# Editing an antibody Fv against a universal stress protein

The target is a universal stress protein from Gammaproteobacteria: MENYRHILLALDFSEHHPKVAERALDLAHKHEAKLSLIHVVENLPIGDTSYGPIVPFDLDLTEQMVESARQRLNQLAVSLQLPKENVYVEIGSPKAEIVRVAEENGVDLIVVGSHGRHGIALLLGSTAGSVIHHAKCDVLAVRLRADE

The starting Fv, with heavy (HC) and light (LC) chains each numbered sequentially: VH: EVQLLESGGGLVQPGGSLRLSCAASGFTISDFPMSWVRQAPGKGLEWVSSIIIYLGLTYYADSVKGRFTISRDNSKNTLYLQMNSLRAEDTAVYYCARGGATPSDDPDDGPVWGQGTTVTVSS VL: QAVLTQPASLSASPGASASLTCTLRSGINVGNYYIYWYQQKPGSPPQYLLRYYSDSNKQQGSGVPSRFSGSKDASANAGILLISGLQSEDEADYYCMIDLHNELVFGGGTKLTVL

Predicted structure:
Amino acid sequence: MENYRHILLALDFSEHHPKVAERALDLAHKHEAKLSLIHVVENLPIGDTSYGPIVPFDLDLTEQMVESARQRLNQLAVSLQLPKENVYVEIGSPKAEIVRVAEENGVDLIVVGSHGRHGIALLLGSTAGSVIHHAKCDVLAVRLRADE
Amino acid sequence: EVQLLESGGGLVQPGGSLRLSCAASGFTISDFPMSWVRQAPGKGLEWVSSIIIYLGLTYYADSVKGRFTISRDNSKNTLYLQMNSLRAEDTAVYYCARGGATPSDDPDDGPVWGQGTTVTVSS
Amino acid sequence: QAVLTQPASLSASPGASASLTCTLRSGINVGNYYIYWYQQKPGSPPQYLLRYYSDSNKQQGSGVPSRFSGSKDASANAGILLISGLQSEDEADYYCMIDLHNELVFGGGTKLTVL
Repeated sequence: MENYRHILLALDFSEHHPKVAERALDLAHKHEAKLSLIHVVENLPIGDTSYGPIVPFDLDLTEQMVESARQRLNQLAVSLQLPKENVYVEIGSPKAEIVRVAEENGVDLIVVGSHGRHGIALLLGSTAGSVIHHAKCDVLAVRLRADE
Repeated sequence: EVQLLESGGGLVQPGGSLRLSCAASGFTISDFPMSWVRQAPGKGLEWVSSIIIYLGLTYYADSVKGRFTISRDNSKNTLYLQMNSLRAEDTAVYYCARGGATPSDDPDDGPVWGQGTTVTVSS
Repeated sequence: QAVLTQPASLSASPGASASLTCTLRSGINVGNYYIYWYQQKPGSPPQYLLRYYSDSNKQQGSGVPSRFSGSKDASANAGILLISGLQSEDEADYYCMIDLHNELVFGGGTKLTVL
């Protein structure tokens, strides 16, 4: 039988929905697979910030965003009863970092949320679509709302 | 002081029903995973059911699926096990257990066991 | 094959050390799980001793003496409970447990005799 051994749940806190976590948890249970969590803090664009054309790179803001993300992800991990070693907070491009962490840690399934558009078409979020194109393992895009 | 106190055990005929209760004190029951674990006379520990923090999702051993229901009442800080269609092999001491809060290092957030309540299924 | 396998019995002398093993089934990697250990004396409920994930992620139960410690043997795919400086009150049944994706799995238990 084919079993997943390591599932990586990719989270965007603005898009987080219990259905995505439930699906990943159910798959981890059914496959007896390790479950890990990842969130990627995107770099702030220096040239496109609301502060104008000259904005200093703010390492303190980046560190604060990473710490905030880690606290939120750790709280989810506690409620899912996952070890702290199963939590990844990365800085960079979501597609690049999710794929990189998956490869480095022997992940064989990436679970992402996918936003649907109203009734006419379902569109993947930019992260889910990019991960599907670049991952070297299976990717499950969990629909975040019911189709009409 | 963290304590778990089980009640509701007793003698019941095969096919009967029983409801176990576990009163928790010293902590909030919804902040921890909670489980029922049983031990038949002279035997080892066997997991029965759990309710976890995340969404209160419930899980059951294959041997009890469809017959037993775990639940909790947060206003009474109490865990329950409804046992239906009881069989002789369900005879055991039933323990209420609090799971550890992972990834906490705090010894006070570790697993805790109750004293157990005895269920005997016999005609 | 059982998910967790423990030897049924182990004997050791007072003052010596006992090494209790908890071997995981092939296909379940010991490195991915907390290994929980419980002590049970006759007529009493189990008592939590400790859990071990790694040297940097472990927890000693409240009031549990430091002579109890956990580790893992990756080559044997096993969790280890080490009891050093054995005392007569350490005579008990010892259970390991893992949380296998919200289903708790216990080993069969090891009866430790201190002779």

All structures and binding outcomes here are computed, and none has been measured.

## HC T102W

With HC T102W applied, predicted binding to the target is reduced. In the parent, meaning the best design so far, this CDR-H3 threonine only grazes target V78, Q81 and L82. Tryptophan rests against target L82 and P83, but the added contact does not pay off, perhaps because the loop struggles to accommodate so large a ring. Threonine stays.

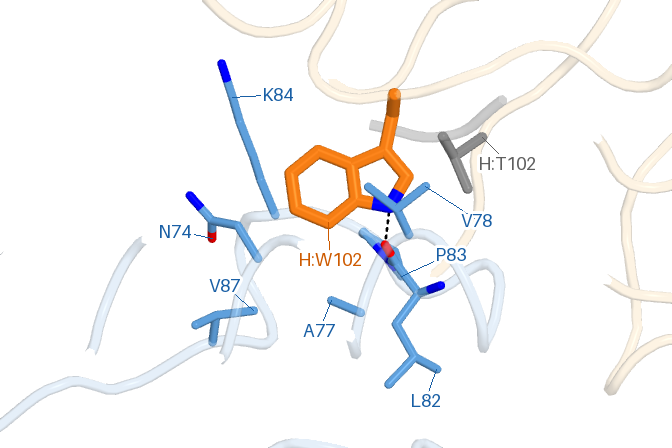
HC T102W near target V78, L82 and P83, with the old side chain in gray, the new one in orange and target residues in blue. Dashes in these pictures mark polar contacts in a single prediction; the text counts only contacts that most of the models share.

## LC N57Y

Next comes LC N57Y, and the variant is predicted to bind far more loosely than the parent. This CDR-L2 asparagine lies against target K84 and E85 and hydrogen bonds to E85. With tyrosine, the complex cannot be placed reliably, so its contacts are unknown. A short amide plausibly fits this charged loop where a long aromatic side chain cannot. The edit is dropped.

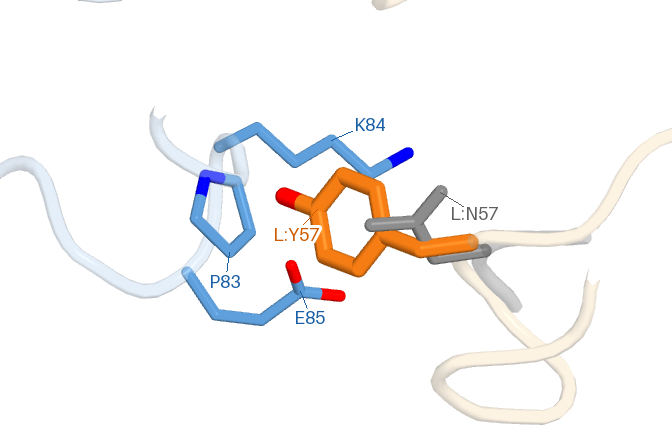
LC N57Y laid onto the parent's pose, beside target P83, K84 and E85.

## LC E103L

After LC E103L, the complex is expected to form about as readily as before. Glutamate in CDR-L3 both touches and hydrogen bonds to target H29, on a helix, while leucine keeps only the packing. Elsewhere, HC Y54 gains contact with target L25, and LC H101 loses contact with target H29. Either the hydrogen bond is worth little or the changes offset each other. The parent is unchanged.

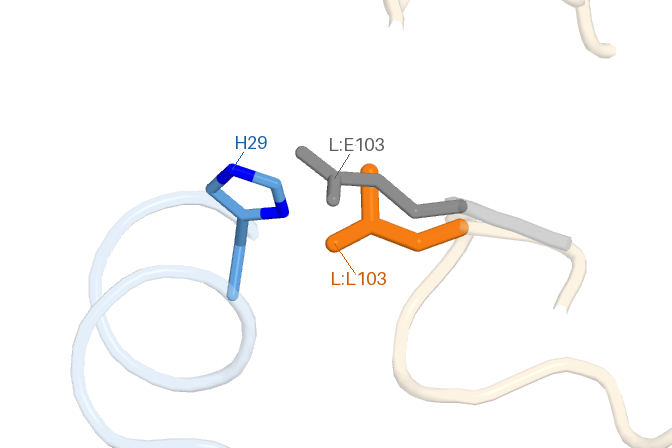
LC E103L beside target H29.

## HC Y54I

What HC Y54I does is boost predicted binding. The CDR-H2 tyrosine spans two target helices, touching A21, L76, S79 and L80 and hydrogen bonding to the backbones of P18 and S79. Isoleucine touches only target L76 and S79.

The surroundings also shift. HC F32 now meets target V78, and HC P33 and I52 meet target S79, while HC I53, L55 and Y59 lose target S79, E22 and H29, respectively. A compact hydrophobic side chain may let the heavy chain settle better against the helix carrying S79. This variant becomes the parent.

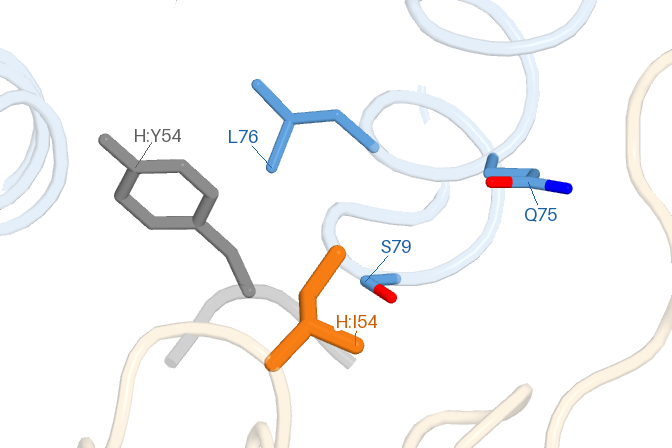
HC Y54I near target Q75, L76 and S79, with the old binder laid onto the new pose.

## LC Y33T

Modeling suggests that LC Y33T greatly loosens binding relative to the parent. This CDR-L1 tyrosine only brushes target E32 and A33, and the threonine variant has no trustworthy pose, so direct contacts do not explain the size of the loss. The ring may support the shape of the surrounding loops. Tyrosine is retained.

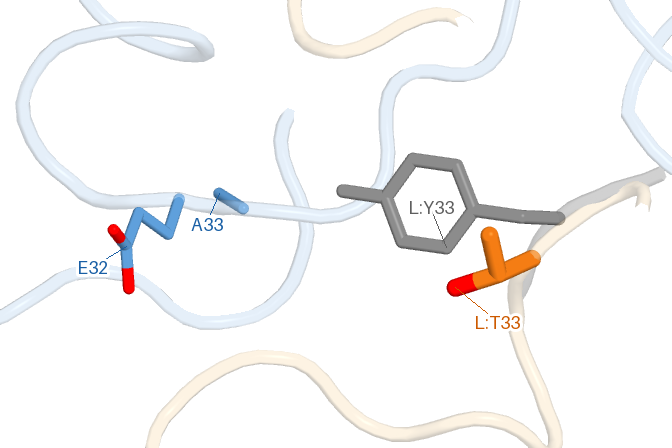
LC Y33T laid onto the parent's pose, beside target E32 and A33.

## HC P103D

With HC P103D in place, computed binding is enhanced. The CDR-H3 proline sits against target N74 and V78, whereas aspartate touches only V78, so the contacts offer no clear reason for the gain. Replacing proline may relax the loop's backbone, or a charged side chain may better suit the surroundings. The edit joins HC Y54I in the parent.

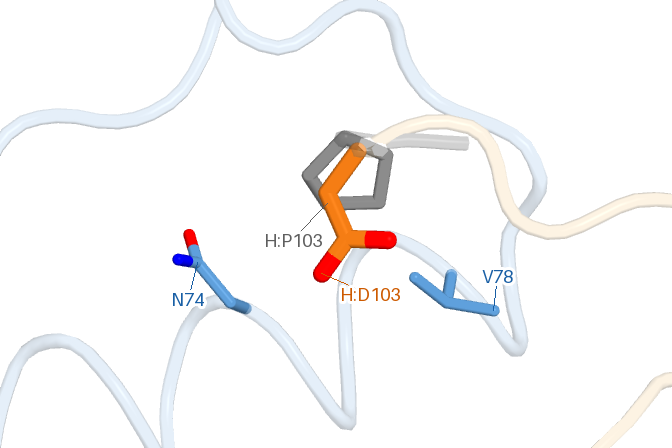
HC P103D beside target N74 and V78.

## LC E103T

The edit here is LC E103T, and the variant is predicted to bind about as tightly as the parent. Glutamate hydrogen bonds to target H29, which the shorter threonine hardly reaches. As with leucine, giving up that bond appears to cost little. The edit is not kept.

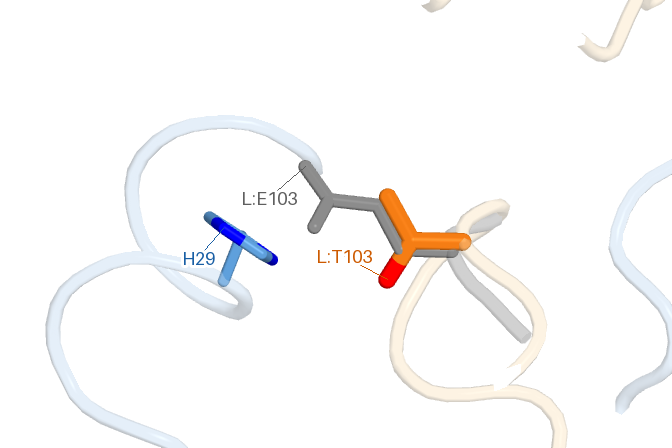
LC E103T beside target H29.

## LC E103R

After LC E103R, the complex is predicted to form more readily. The parent's glutamate only hydrogen bonds to target H29, while arginine both bonds to it and lies against it. Nearby, LC L100 gains contact with target H29, LC H101 meets target E32, and LC N102 hydrogen bonds to the backbone of target S79.

Glutamate, leucine and threonine fare alike despite their different contacts, so merely touching H29 seems insufficient. Arginine's reach and positive charge may help seat CDR-L3 as a whole. The edit is carried forward.

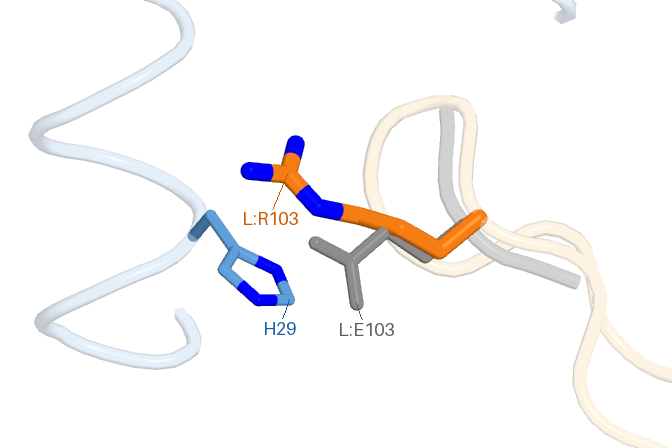
LC E103R beside target H29.

## LC N102G

LC N102G basically leaves predicted binding as it was. Asparagine bonds to the backbone of target S79 and touches L80, while glycine makes no lasting contact. HC I54 also loses target L76 and S79. In possible compensation, the LC L100 backbone bonds to target H29, and LC H101 reaches target L25. The parent keeps asparagine.

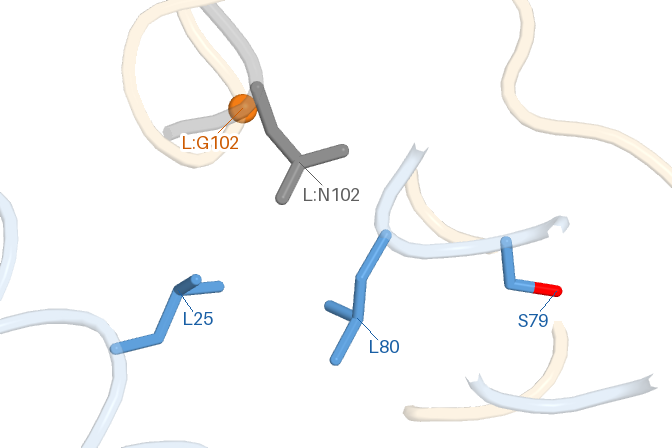
LC N102G near target L25, S79 and L80.

## HC P33L

The modeled complex suggests that HC P33L makes little difference to binding. The CDR-H1 proline touches target S79 and Q81, and leucine retains only Q81. HC I52 gains contact with target L80, the LC N102 hydrogen bond moves from the backbone of target S79 to that of L80, and LC L100 loses target H29. This looks like an even trade, and proline stays.

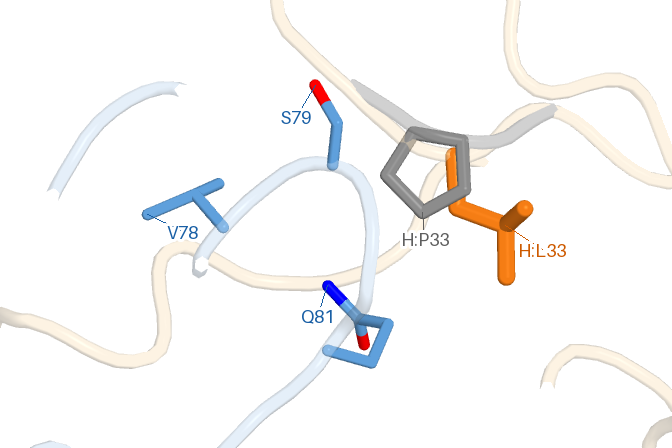
HC P33L near target V78, S79 and Q81.

## LC N32Y

With LC N32Y applied, predicted binding is roughly maintained. Asparagine in CDR-L1 rests on target K34, in a strand, and tyrosine extends that contact to A33. There seems to be room for a ring but little reward for it, so the parent stands.

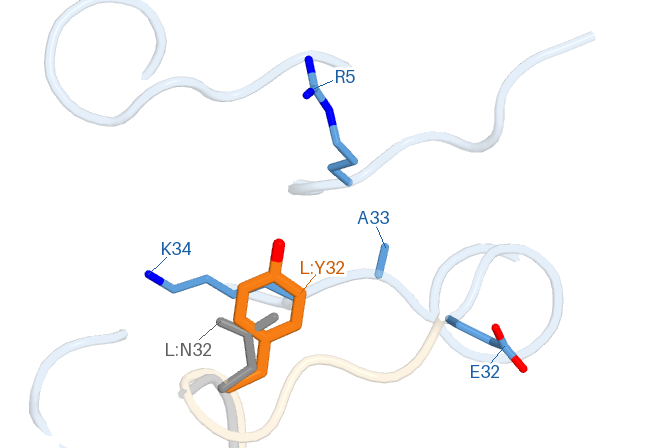
LC N32Y near target R5, E32, A33 and K34.

## LC Y36R

LC Y36R gives a variant expected to bind about as tightly as the parent. Both tyrosine and arginine hydrogen bond to target Q81, whose amide can partner either a hydroxyl or a guanidinium group. The bond from LC N102 to the backbone of target S79 disappears without evident cost. The edit is not adopted.

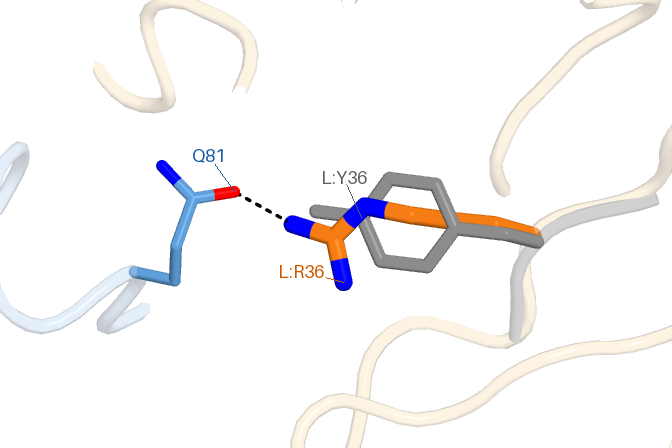
LC Y36R beside target Q81.

## LC S56K

After LC S56K, the modeled complex forms about as readily. The CDR-L2 serine skims target K84 and E85, and lysine skims only K84. Although the opposite charge of E85 is nearby, no salt bridge appears. Serine remains.

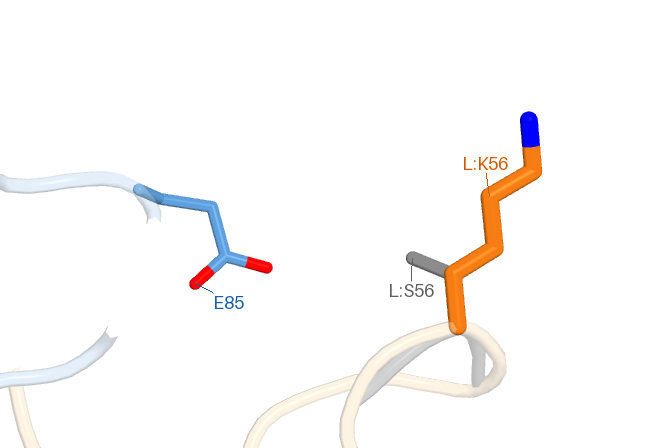
LC S56K near target E85.

## HC G100D

What HC G100D does is leave computed binding essentially unchanged. This CDR-H3 position hydrogen bonds to target Q81 through its backbone, which either residue can supply. HC Y59 and LC H101 gain contact with target L25, and LC Y34 bonds to the backbone of target K84, but LC Y36 loses its bond to target Q81. Glycine is kept.

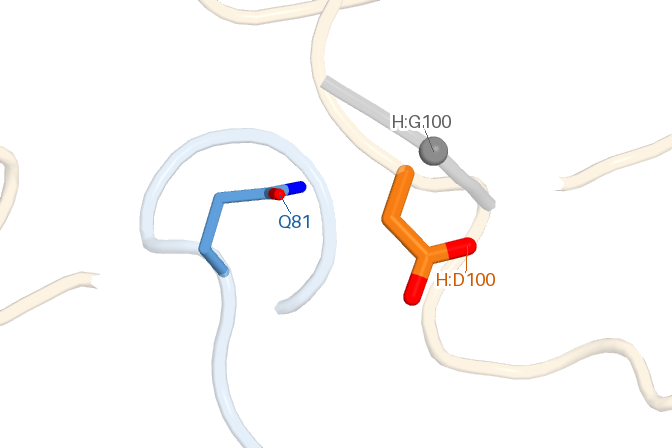
HC G100D beside target Q81.

## The resulting design

The best design carries HC Y54I/P103D and LC E103R. It has a confidently modeled interface and is predicted to bind far better than the start.

Its sequence is: VH: EVQLLESGGGLVQPGGSLRLSCAASGFTISDFPMSWVRQAPGKGLEWVSSIIIILGLTYYADSVKGRFTISRDNSKNTLYLQMNSLRAEDTAVYYCARGGATDSDDPDDGPVWGQGTTVTVSS VL: QAVLTQPASLSASPGASASLTCTLRSGINVGNYYIYWYQQKPGSPPQYLLRYYSDSNKQQGSGVPSRFSGSKDASANAGILLISGLQSEDEADYYCMIDLHNRLVFGGGTKLTVL

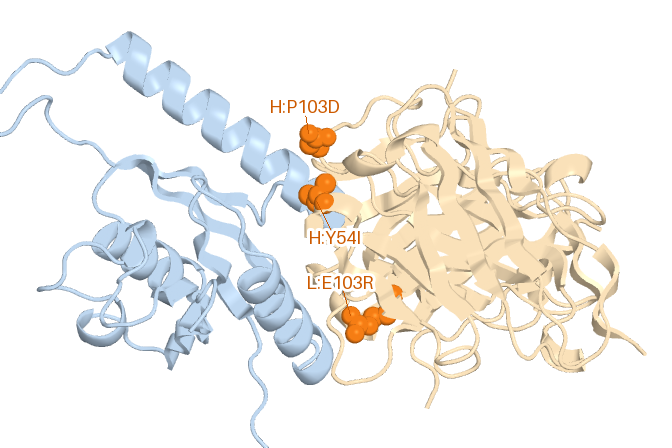
The whole complex, with the target in pale blue, the binder in pale orange, and the HC Y54I/P103D and LC E103R side chains as orange spheres.

## What this target wants

The predictions favor a binder that covers the target's helices with hydrophobic side chains and meets the adjoining loop with hydrogen bonds. HC F32, P33, I54 and L55 cover the patch around target L76, V78 and S79. HC G100 and LC Y36 bond to target Q81, and LC N57 to target E85. CDR-L3 engages target H29, while LC R25 forms a salt bridge with target E32.

Among the residues compared, the predictions prefer compact, hydrophobic isoleucine at HC 54, aspartate over proline at HC 103, and long, positive arginine at LC 103. The substitutions at HC 33 and 100 and at LC 32, 36, 56 and 102 are tolerated but bring no clear gain.

The predictions also favor keeping a small threonine at HC 102, a short amide at LC 57 and tyrosine at LC 33, despite that ring's slight contact with the target. They argue against tryptophan at HC 102 and, most strongly, against tyrosine at LC 57 or threonine at LC 33.